The binder covers a patch of helices and connecting loops on an HTH cro/C1-type domain-containing protein from Candidatus Peregrinibacteria, a surface where exposed hydrophobic side chains lie among charged and polar ones. The binder is an antibody Fv. All structures and binding effects described here are computed estimates, which only experiments could confirm.

Target sequence: MGILVKKVAKNLKELRKQRGITQEEAADLCEMEYKQYQRYESNTLKDMRLSSIEKLAKGFGIEPSDLFAA

Starting design: VH: QVQLQESGPGLVKPSETLSLTCTVSGGSKDVLGWSWIRQPPGKGLEWIGYIFGSGKAFYNPSLKSRVTISVDTAKNQFSLNLNSVTAADTAVYYCARIRTLYSETGARSEAMDVWGQGTPVTVSS VL: DIVMTQSPLSLPVTPGEPASMSCRSSQSLVNILGNNYLDWYLQKPGQSPQLLIYLASTRFSGVSDRFSGSGSGTNFTLKISRVEAEDVGVYYCMQALKIHRTFGPGTKVDIK

This is the structural model for those sequences.
């Protein structure tokens, strides 16, 4: 399935591009490992931990629910 | 109430390093990080960079090779170092707090809601 | 980087009358959620800048309701419904979409 994880990946990519930063910079901003962040932007994940959602939202300055928008 | 105060030398020689400190007093909630901004005489505002609470800093691309922003949480201070200064770096330097703010619809923003009073710096031989 | 422009650069005003100024960005400031990341700051003579409006139209706490912001995408407007002497200063717009912030050149508001 993975519909929600794919939506998060798409929204993360767009948020990062709009911010004008690299995946490595986004990983630093979210306080996570570069490879871990790359996986969240990929279309290969089946699920994610809620704690990871919280880190991503905090790093991008958005609400956790916003990662699931659109 | 949060207050920010810039400090440092008012005069710096060309090719030397400009070092400024911003001292934070008072409580802060929803603080995302800290920023430096400058204003050359008679000109507009120029964003220098900011540092997040995590210690990650982002810089104006035109200054990135010469600038460092750092935080000393034990002293409630953050600092600016600008290397290899020239007369073009003469300006009033401001520090500012970045805070999370919300719209009426719940949209989240990052804004510079508290500024220091500014410290003039002249670069002259 | 996103280039910000403002017009007019100088805006003489008469107390009691409305005033309006524009800010334009070289790229859309709308994020994926539909929010416009454009802030307005006022720098009164001899003072530090102060936040007036964020997210294009949201007034910061304590800012008079005489100030209103509007616009979307690349075109934004700040209006003062009835100008007062305390409104004198330079008004800067700033894009807050890119992590690398950029200010406009400012609109200087003076009593004529």
């Amino acid at each position: 399935m993975g519909i929600l994880v794919k939506k998060v990946a798409k929204n993360l990519k767009e948020l990062r591009k709009q911010r004008g930063i690299t995946q490595e910079e986004a990983a630093d901003l979210c306080e996570m490992e570069y490879k871990q962040y790359q996986r969240y932007e990929s279309n290969t994940l089946k699920d994610m931990r809620l704690s990871s959602i919280e880190k991503l939202a905090k790093g991008f300055g958005i609400e956790p629910s916003d990662l699931f928008a659109a | 109430q949060v207050q920010l105060q810039e400090s440092g030398p008012g005069l710096v020689k060309p090719s030397e390093t400009l070092s400024l400190t911003c001292t934070v007093s008072g409580g802060s909630k929803d603080v995302l990080g800290w920023s430096w901004i400058r204003q050359p005489p008679g000109k507009g505002l120029e964003w220098i960079g900011y540092i997040f609470g995590s210690g990650k800093a982002f810089y104006n691309p035109s200054l990135k090779s010469r600038v460092t922003i750092s935080v000393d949480t034990a002293k409630n201070q953050f600092s600016l170092n600008l290397n290899s200064v020239t007369a073009a770096d003469t300006a009033v330097y401001y520090c500012a707090r970045i805070r999370t703010l919300y719209s009426e619809t719940g949209a989240r923003s990052e804004a510079m809601d508290v500024w220091g009073q500014g410290t003039p710096v002249t670069v002259s031989s | 980087d996103i280039v910000m422009t403002q017009s007019p650069l100088s805006l003489p005003v008469t107390p009691g009358e409305p005033a309006s100024m524009s800010c334009r960005s070289s790229q859309s400031l709308v994020n994926i959620l539909g929010n416009n990341y454009l802030d307005w700051y006022l720098q009164k003579p001899g003072q530090s800048p102060q936040l007036l409006i964020y997210l294009a139209s949201t007034r910061f706490s304590g800012v008079s309701d005489r100030f209103s912001g509007s616009g979307s995408g690349t075109n934004f407007t700040l209006k003062i419904s009835r100008v007062e002497a305390e409104d004198v200063g330079v008004y800067y717009c700033m894009q807050a979409l890119k992590i690398h912030r950029t200010f406009g050149p400012g609109t200087k508001v003076d009593i004529k």

Heavy-chain residues carry the prefix H:, light-chain residues L:, and target residues none. Numbering runs sequentially along each chain. At the start, CDR-L1 and CDR-L3 cover the helix running from N11 to R19 and the loop after it. CDR-H2 lies against E25, D28, L29 and E31, while CDR-H3 reaches R19 and the loop from G61 to E63. Each trial is compared with the parent, meaning the best design so far.

The first trial, L:K98L, is predicted to bind far more weakly than the starting design. In the parent, this CDR-L3 lysine hydrogen-bonds to the backbone of K17 and rests against Q18 and R19. Leucine cannot donate that bond and may be a poor match for such polar surroundings. The variant cannot be placed reliably on the target, so this reading rests on the old contacts alone.

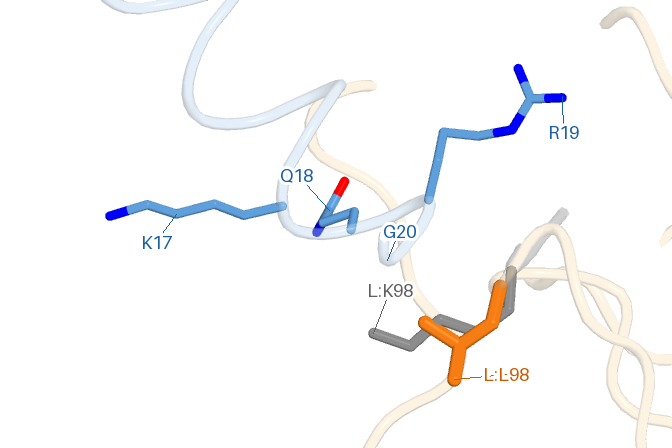
L:K98L beside K17, Q18, R19 and G20, with the old side chain in gray, the new one in orange and target residues in blue. Throughout, dashed lines are the polar contacts of just the one model drawn; only those that persist from model to model count as bonds in the text.

One position earlier, L:L97G is predicted to be harmful. The leucine lies against Q18, and glycine both removes that packing and makes the loop more flexible. Either could matter, but the variant's binding mode is too uncertain to tell.

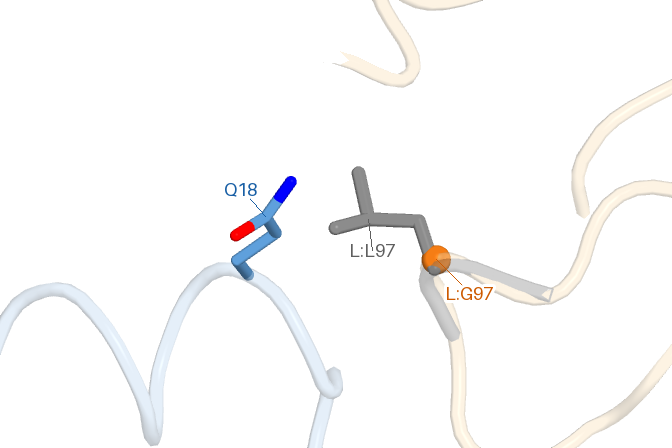
L:L97G shown with Q18.

The CDR-H2 pair H:F52Y and H:F58T is inferior by the score. Both phenylalanines pack against L29 in the parent, and H:F58 also covers E25. Tyrosine adds a hydroxyl to one ring, while threonine removes the other ring and may leave L29 less well covered. No dependable pose emerges, and the two effects cannot be separated.

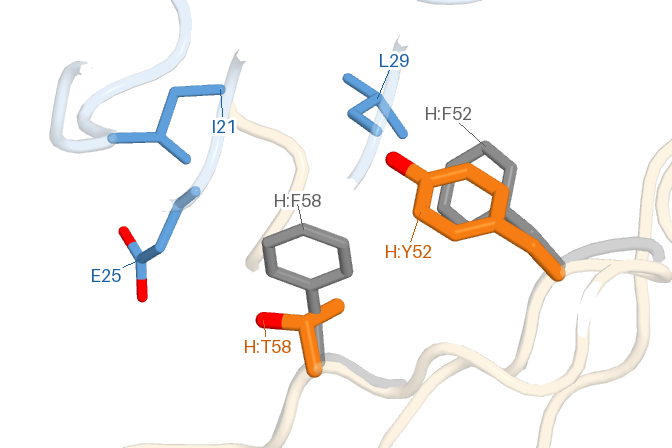
H:F52Y and H:F58T near I21, E25 and L29, with the variant laid onto the parent's pose.

Combining L:I32T with L:R101E gives a design predicted to bind much worse. L:I32, in CDR-L1, fits against N11, E14 and L15, and its backbone hydrogen-bonds to Q18. Threonine is smaller and more polar, so it probably fills that site less well. L:R101 sits near the like-charged R19, which makes glutamate look attractive, but any benefit is invisible in this pair, and the new contacts remain unresolved.

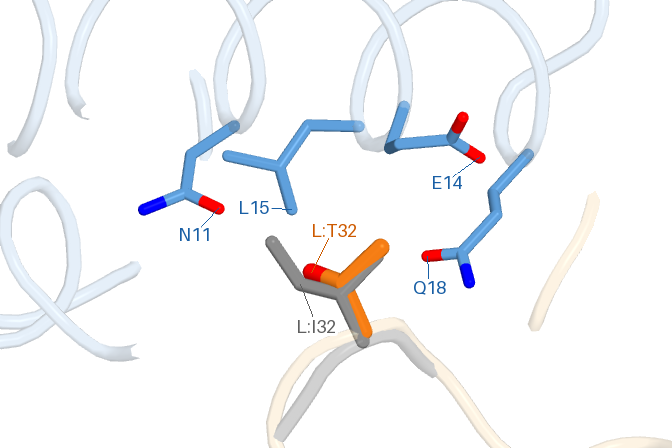
L:I32T shown with N11, E14, L15 and Q18.

L:N31E is predicted to bind more weakly. This CDR-L1 asparagine only grazes Q18, and the variant has no trustworthy pose, so the contacts do not explain the loss. An added negative charge may be unwelcome near a surface that includes E14 and D66.

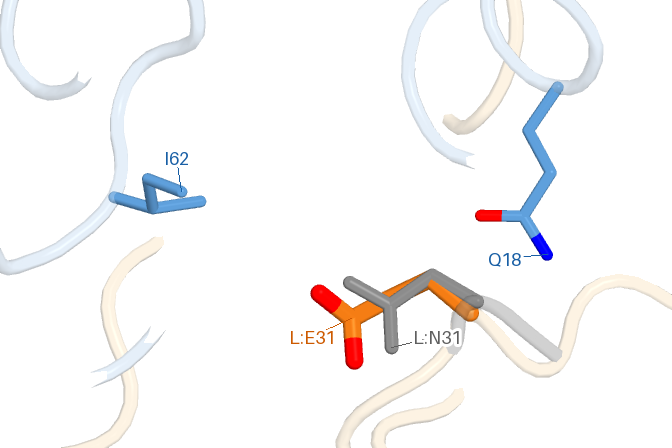
L:N31E shown with Q18 and I62.

Together, H:K29S and H:F52T are predicted to be helpful, and this variant becomes the parent. H:29, in CDR-H1, has no consistent contact with the target before or after. Threonine at H:52 gives up the ring's packing against L29, while nearby H:S54 gains a hydrogen bond to E31. The smaller side chain may let CDR-H2 settle differently, although neither replacement is tested alone. The ring at H:52 is evidently dispensable in this combination.

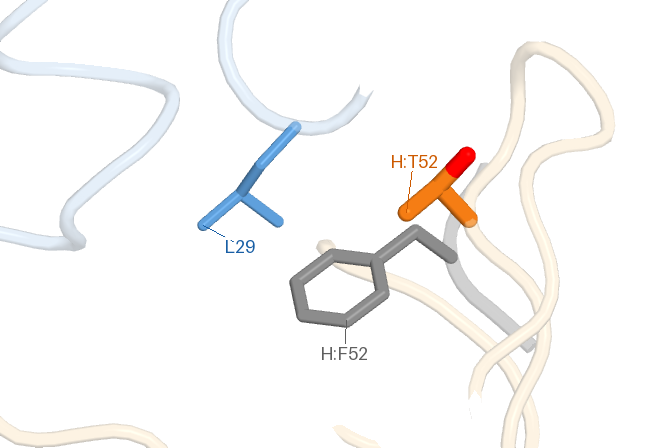
H:F52T shown with L29.

L:L97N is predicted to bind worse than the new parent. Leucine's packing against Q18 gives way to glancing contacts with Q18 and R19, and the salt bridge between H:E110 and R19 disappears. Since both glycine and asparagine fall short, a substantial nonpolar side chain seems useful here, perhaps also for holding the arrangement around R19.

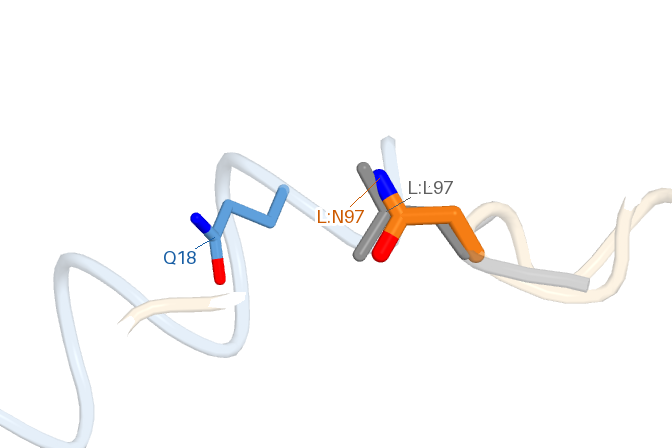
L:L97N shown with Q18.

The pair L:V30I and L:I99S is far inferior by the score. L:30 keeps its backbone hydrogen bond to Q18, and L:99 keeps its backbone-to-backbone bond with R19. Serine even adds a hydrogen bond to R19, but it loses isoleucine's packing against I21 and L29. H:F58 picks up contact with I21, apparently without making up the difference. The lost hydrophobic packing is the likeliest cause.

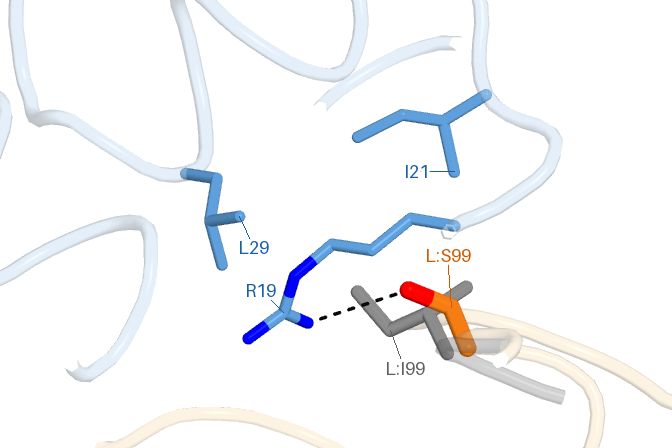
L:I99S shown with R19, I21 and L29.

In CDR-H3, H:T105G is predicted to be harmless, ranking about level with the parent. Neither threonine nor glycine makes a lasting contact with the target, which fits the lack of effect. The replacement is not carried forward.

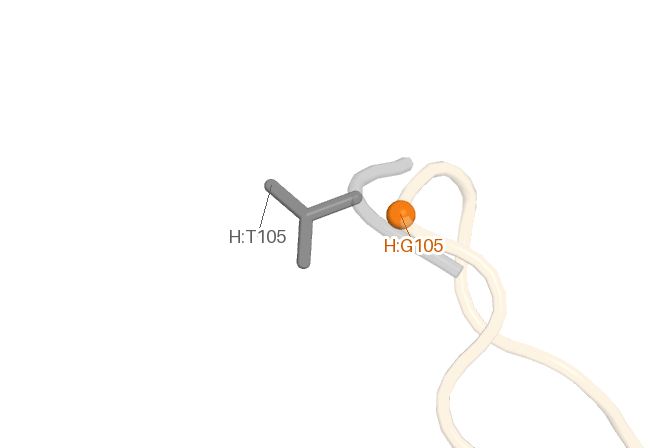
H:T105G, with no target residue close enough to be drawn.

L:L33E is predicted to be harmful. The CDR-L1 leucine lies against I62 and D66. Glutamate keeps those contacts and adds a hydrogen bond to the backbone of E63, but it also brings a negative charge close to D66. Elsewhere, L:L97 gains a backbone hydrogen bond to R19 and H:S54 loses its packing against E31. Charge repulsion plausibly outweighs the new bonds.

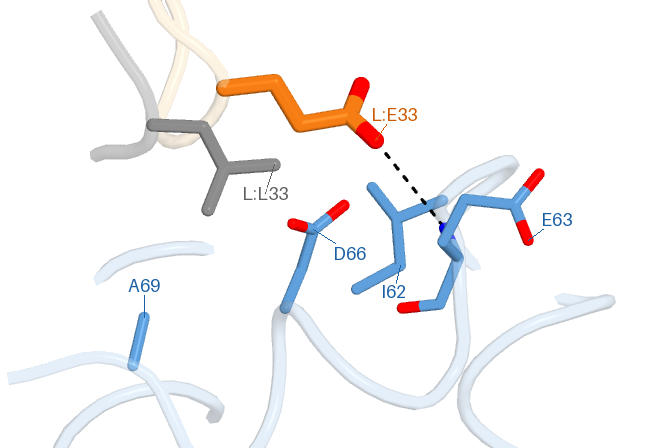
L:L33E shown with I62, E63, D66 and A69.

With L:V30M and L:I99S, the design is predicted to bind far more weakly. Methionine preserves the backbone bond to Q18. Serine again adds a hydrogen bond to R19 while giving up the packing against I21 and L29, and H:S54 loses its bond to E31. Two large losses now share L:I99S, which strengthens the case for isoleucine, although both also alter L:V30.

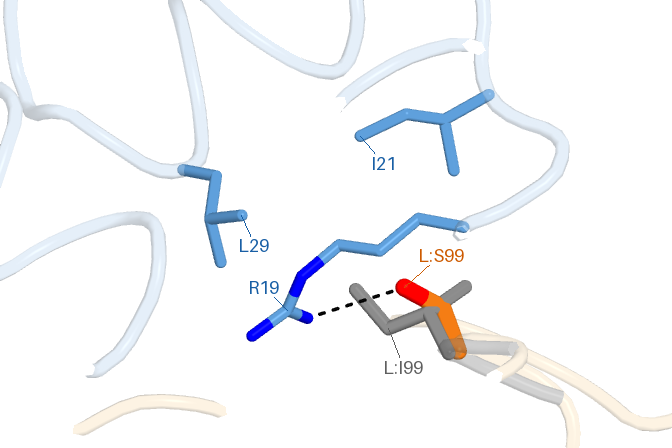
L:I99S, from the variant that also carries L:V30M, shown with R19, I21 and L29.

Pairing H:Y50R with L:I32G is predicted to be very harmful. The CDR-H2 tyrosine only brushes L29, whereas arginine puts a positive charge near R19. Glycine at L:32 loses the packing against N11, E14 and L15 and the backbone bond to Q18, leaving only a faint contact with Q18. L:K98 gains contacts with Q18, but H:R108 loses its salt bridge to E63 and H:S54 its packing against E31. Repulsion and lost packing could each contribute.

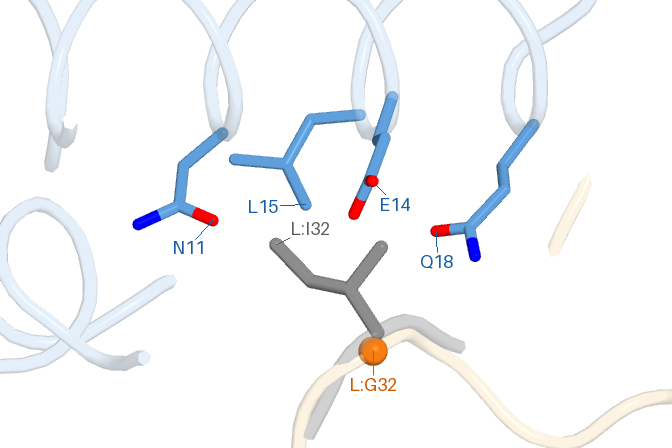
L:I32G shown with N11, E14, L15 and Q18.

H:L32K with H:Y50L is superior by the score, and both are carried forward. At H:32, in CDR-H1, a leucine with no stable target contact becomes a lysine that just reaches K58. Leucine at H:50 drops the tyrosine's marginal contact with L29. The backbones of L:A96 and L:L97 gain hydrogen bonds to R19, while H:S54 loses its bond to E31. The gain may therefore come indirectly, through better seating of R19 against CDR-L3, and it cannot be assigned to either replacement.

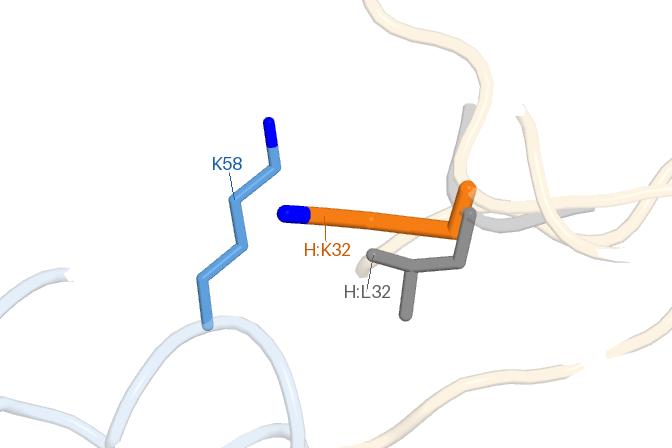
H:L32K shown with K58.

H:Y102K is predicted to bind more tightly and becomes the next parent. The CDR-H3 tyrosine, which hydrogen-bonds to E63 in the starting design, hardly reaches it by this stage. Lysine forms a salt bridge with E63, although H:R108 loses its hydrogen bond to the backbone of I62. Because this replacement is made alone, it is good evidence that a flexible, positive side chain suits this acidic spot.

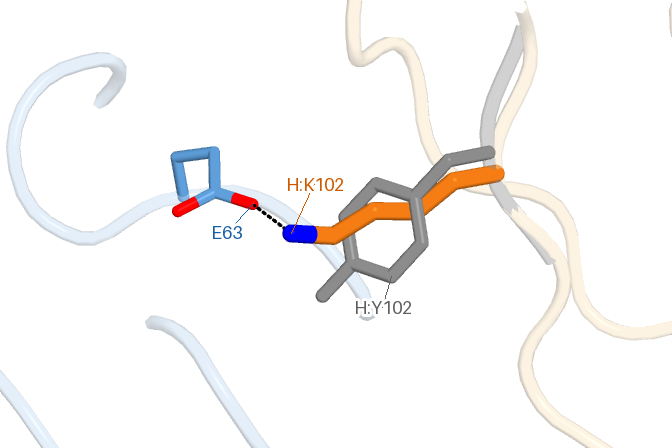
H:Y102K shown with E63.

L:N31Q with L:K98Q is predicted to be neutral, so the parent stands. Glutamine at L:31 trades a slight contact with Q18 for packing against L15. At L:98, the lysine now only skims the stretch from K17 to G20, and glutamine settles against R19. L:L33 loses contact with I62. Gains and losses may cancel, but in this setting L:98 appears not to need a positive charge, and L:31 accepts a longer neutral amide.

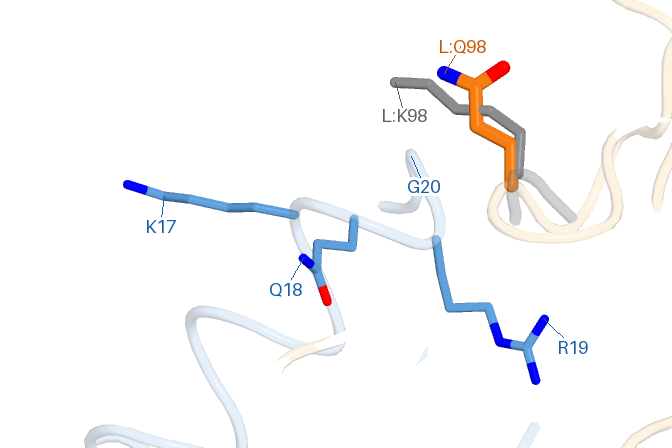
L:K98Q shown with K17, Q18, R19 and G20.

The best design overall carries H:K29S, H:L32K, H:Y50L, H:F52T and H:Y102K, with the light chain unchanged. It is predicted to bind much better than the starting design. In its confidently modelled interface, H:K32 hydrogen-bonds to the backbones of K58 and G59, H:S54 again bonds to E31, and both H:K102 and H:R108 form salt bridges with E63.

Final design: VH: QVQLQESGPGLVKPSETLSLTCTVSGGSSDVKGWSWIRQPPGKGLEWIGLITGSGKAFYNPSLKSRVTISVDTAKNQFSLNLNSVTAADTAVYYCARIRTLKSETGARSEAMDVWGQGTPVTVSS VL: DIVMTQSPLSLPVTPGEPASMSCRSSQSLVNILGNNYLDWYLQKPGQSPQLLIYLASTRFSGVSDRFSGSGSGTNFTLKISRVEAEDVGVYYCMQALKIHRTFGPGTKVDIK

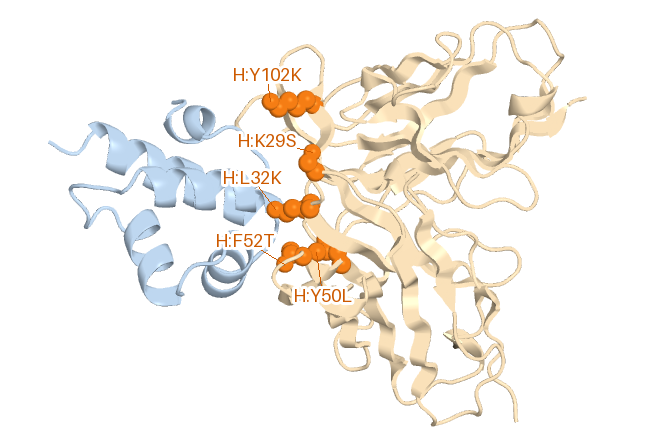
The whole final complex, with the target in pale blue, the binder in pale orange and the side chains that differ from the start as orange spheres.

On this target, the predictions favor a binder centered on Q18 and R19. The backbones of L:V30 and L:I32 hold Q18, while those of L:A96, L:L97 and L:I99 hold R19, assisted by the negative charge of H:E110. Around these bonds, the favored side chains are nonpolar: L:L97 against Q18, L:I32 against N11, E14 and L15, L:I99 against I21 and L29, and H:F58 against E25 and L29. Only L:L97 is tested alone, so the case for the others rests on paired replacements.

At the acidic edges, the predictions favor positive side chains, most clearly lysine at H:102 facing E63, with H:R108 beside it and H:K56 paired with D28 throughout as untested supports. L:33 fares better as leucine than as an acid, L:31 as a neutral amide, and L:98 as a long polar residue. H:50 and H:52 can do without aromatic rings in the combinations tried. The changes to avoid are shrinking the nonpolar light-chain contacts, adding negative charge near D66, probably adding positive charge beside R19, and trading hydrophobic packing for an extra hydrogen bond.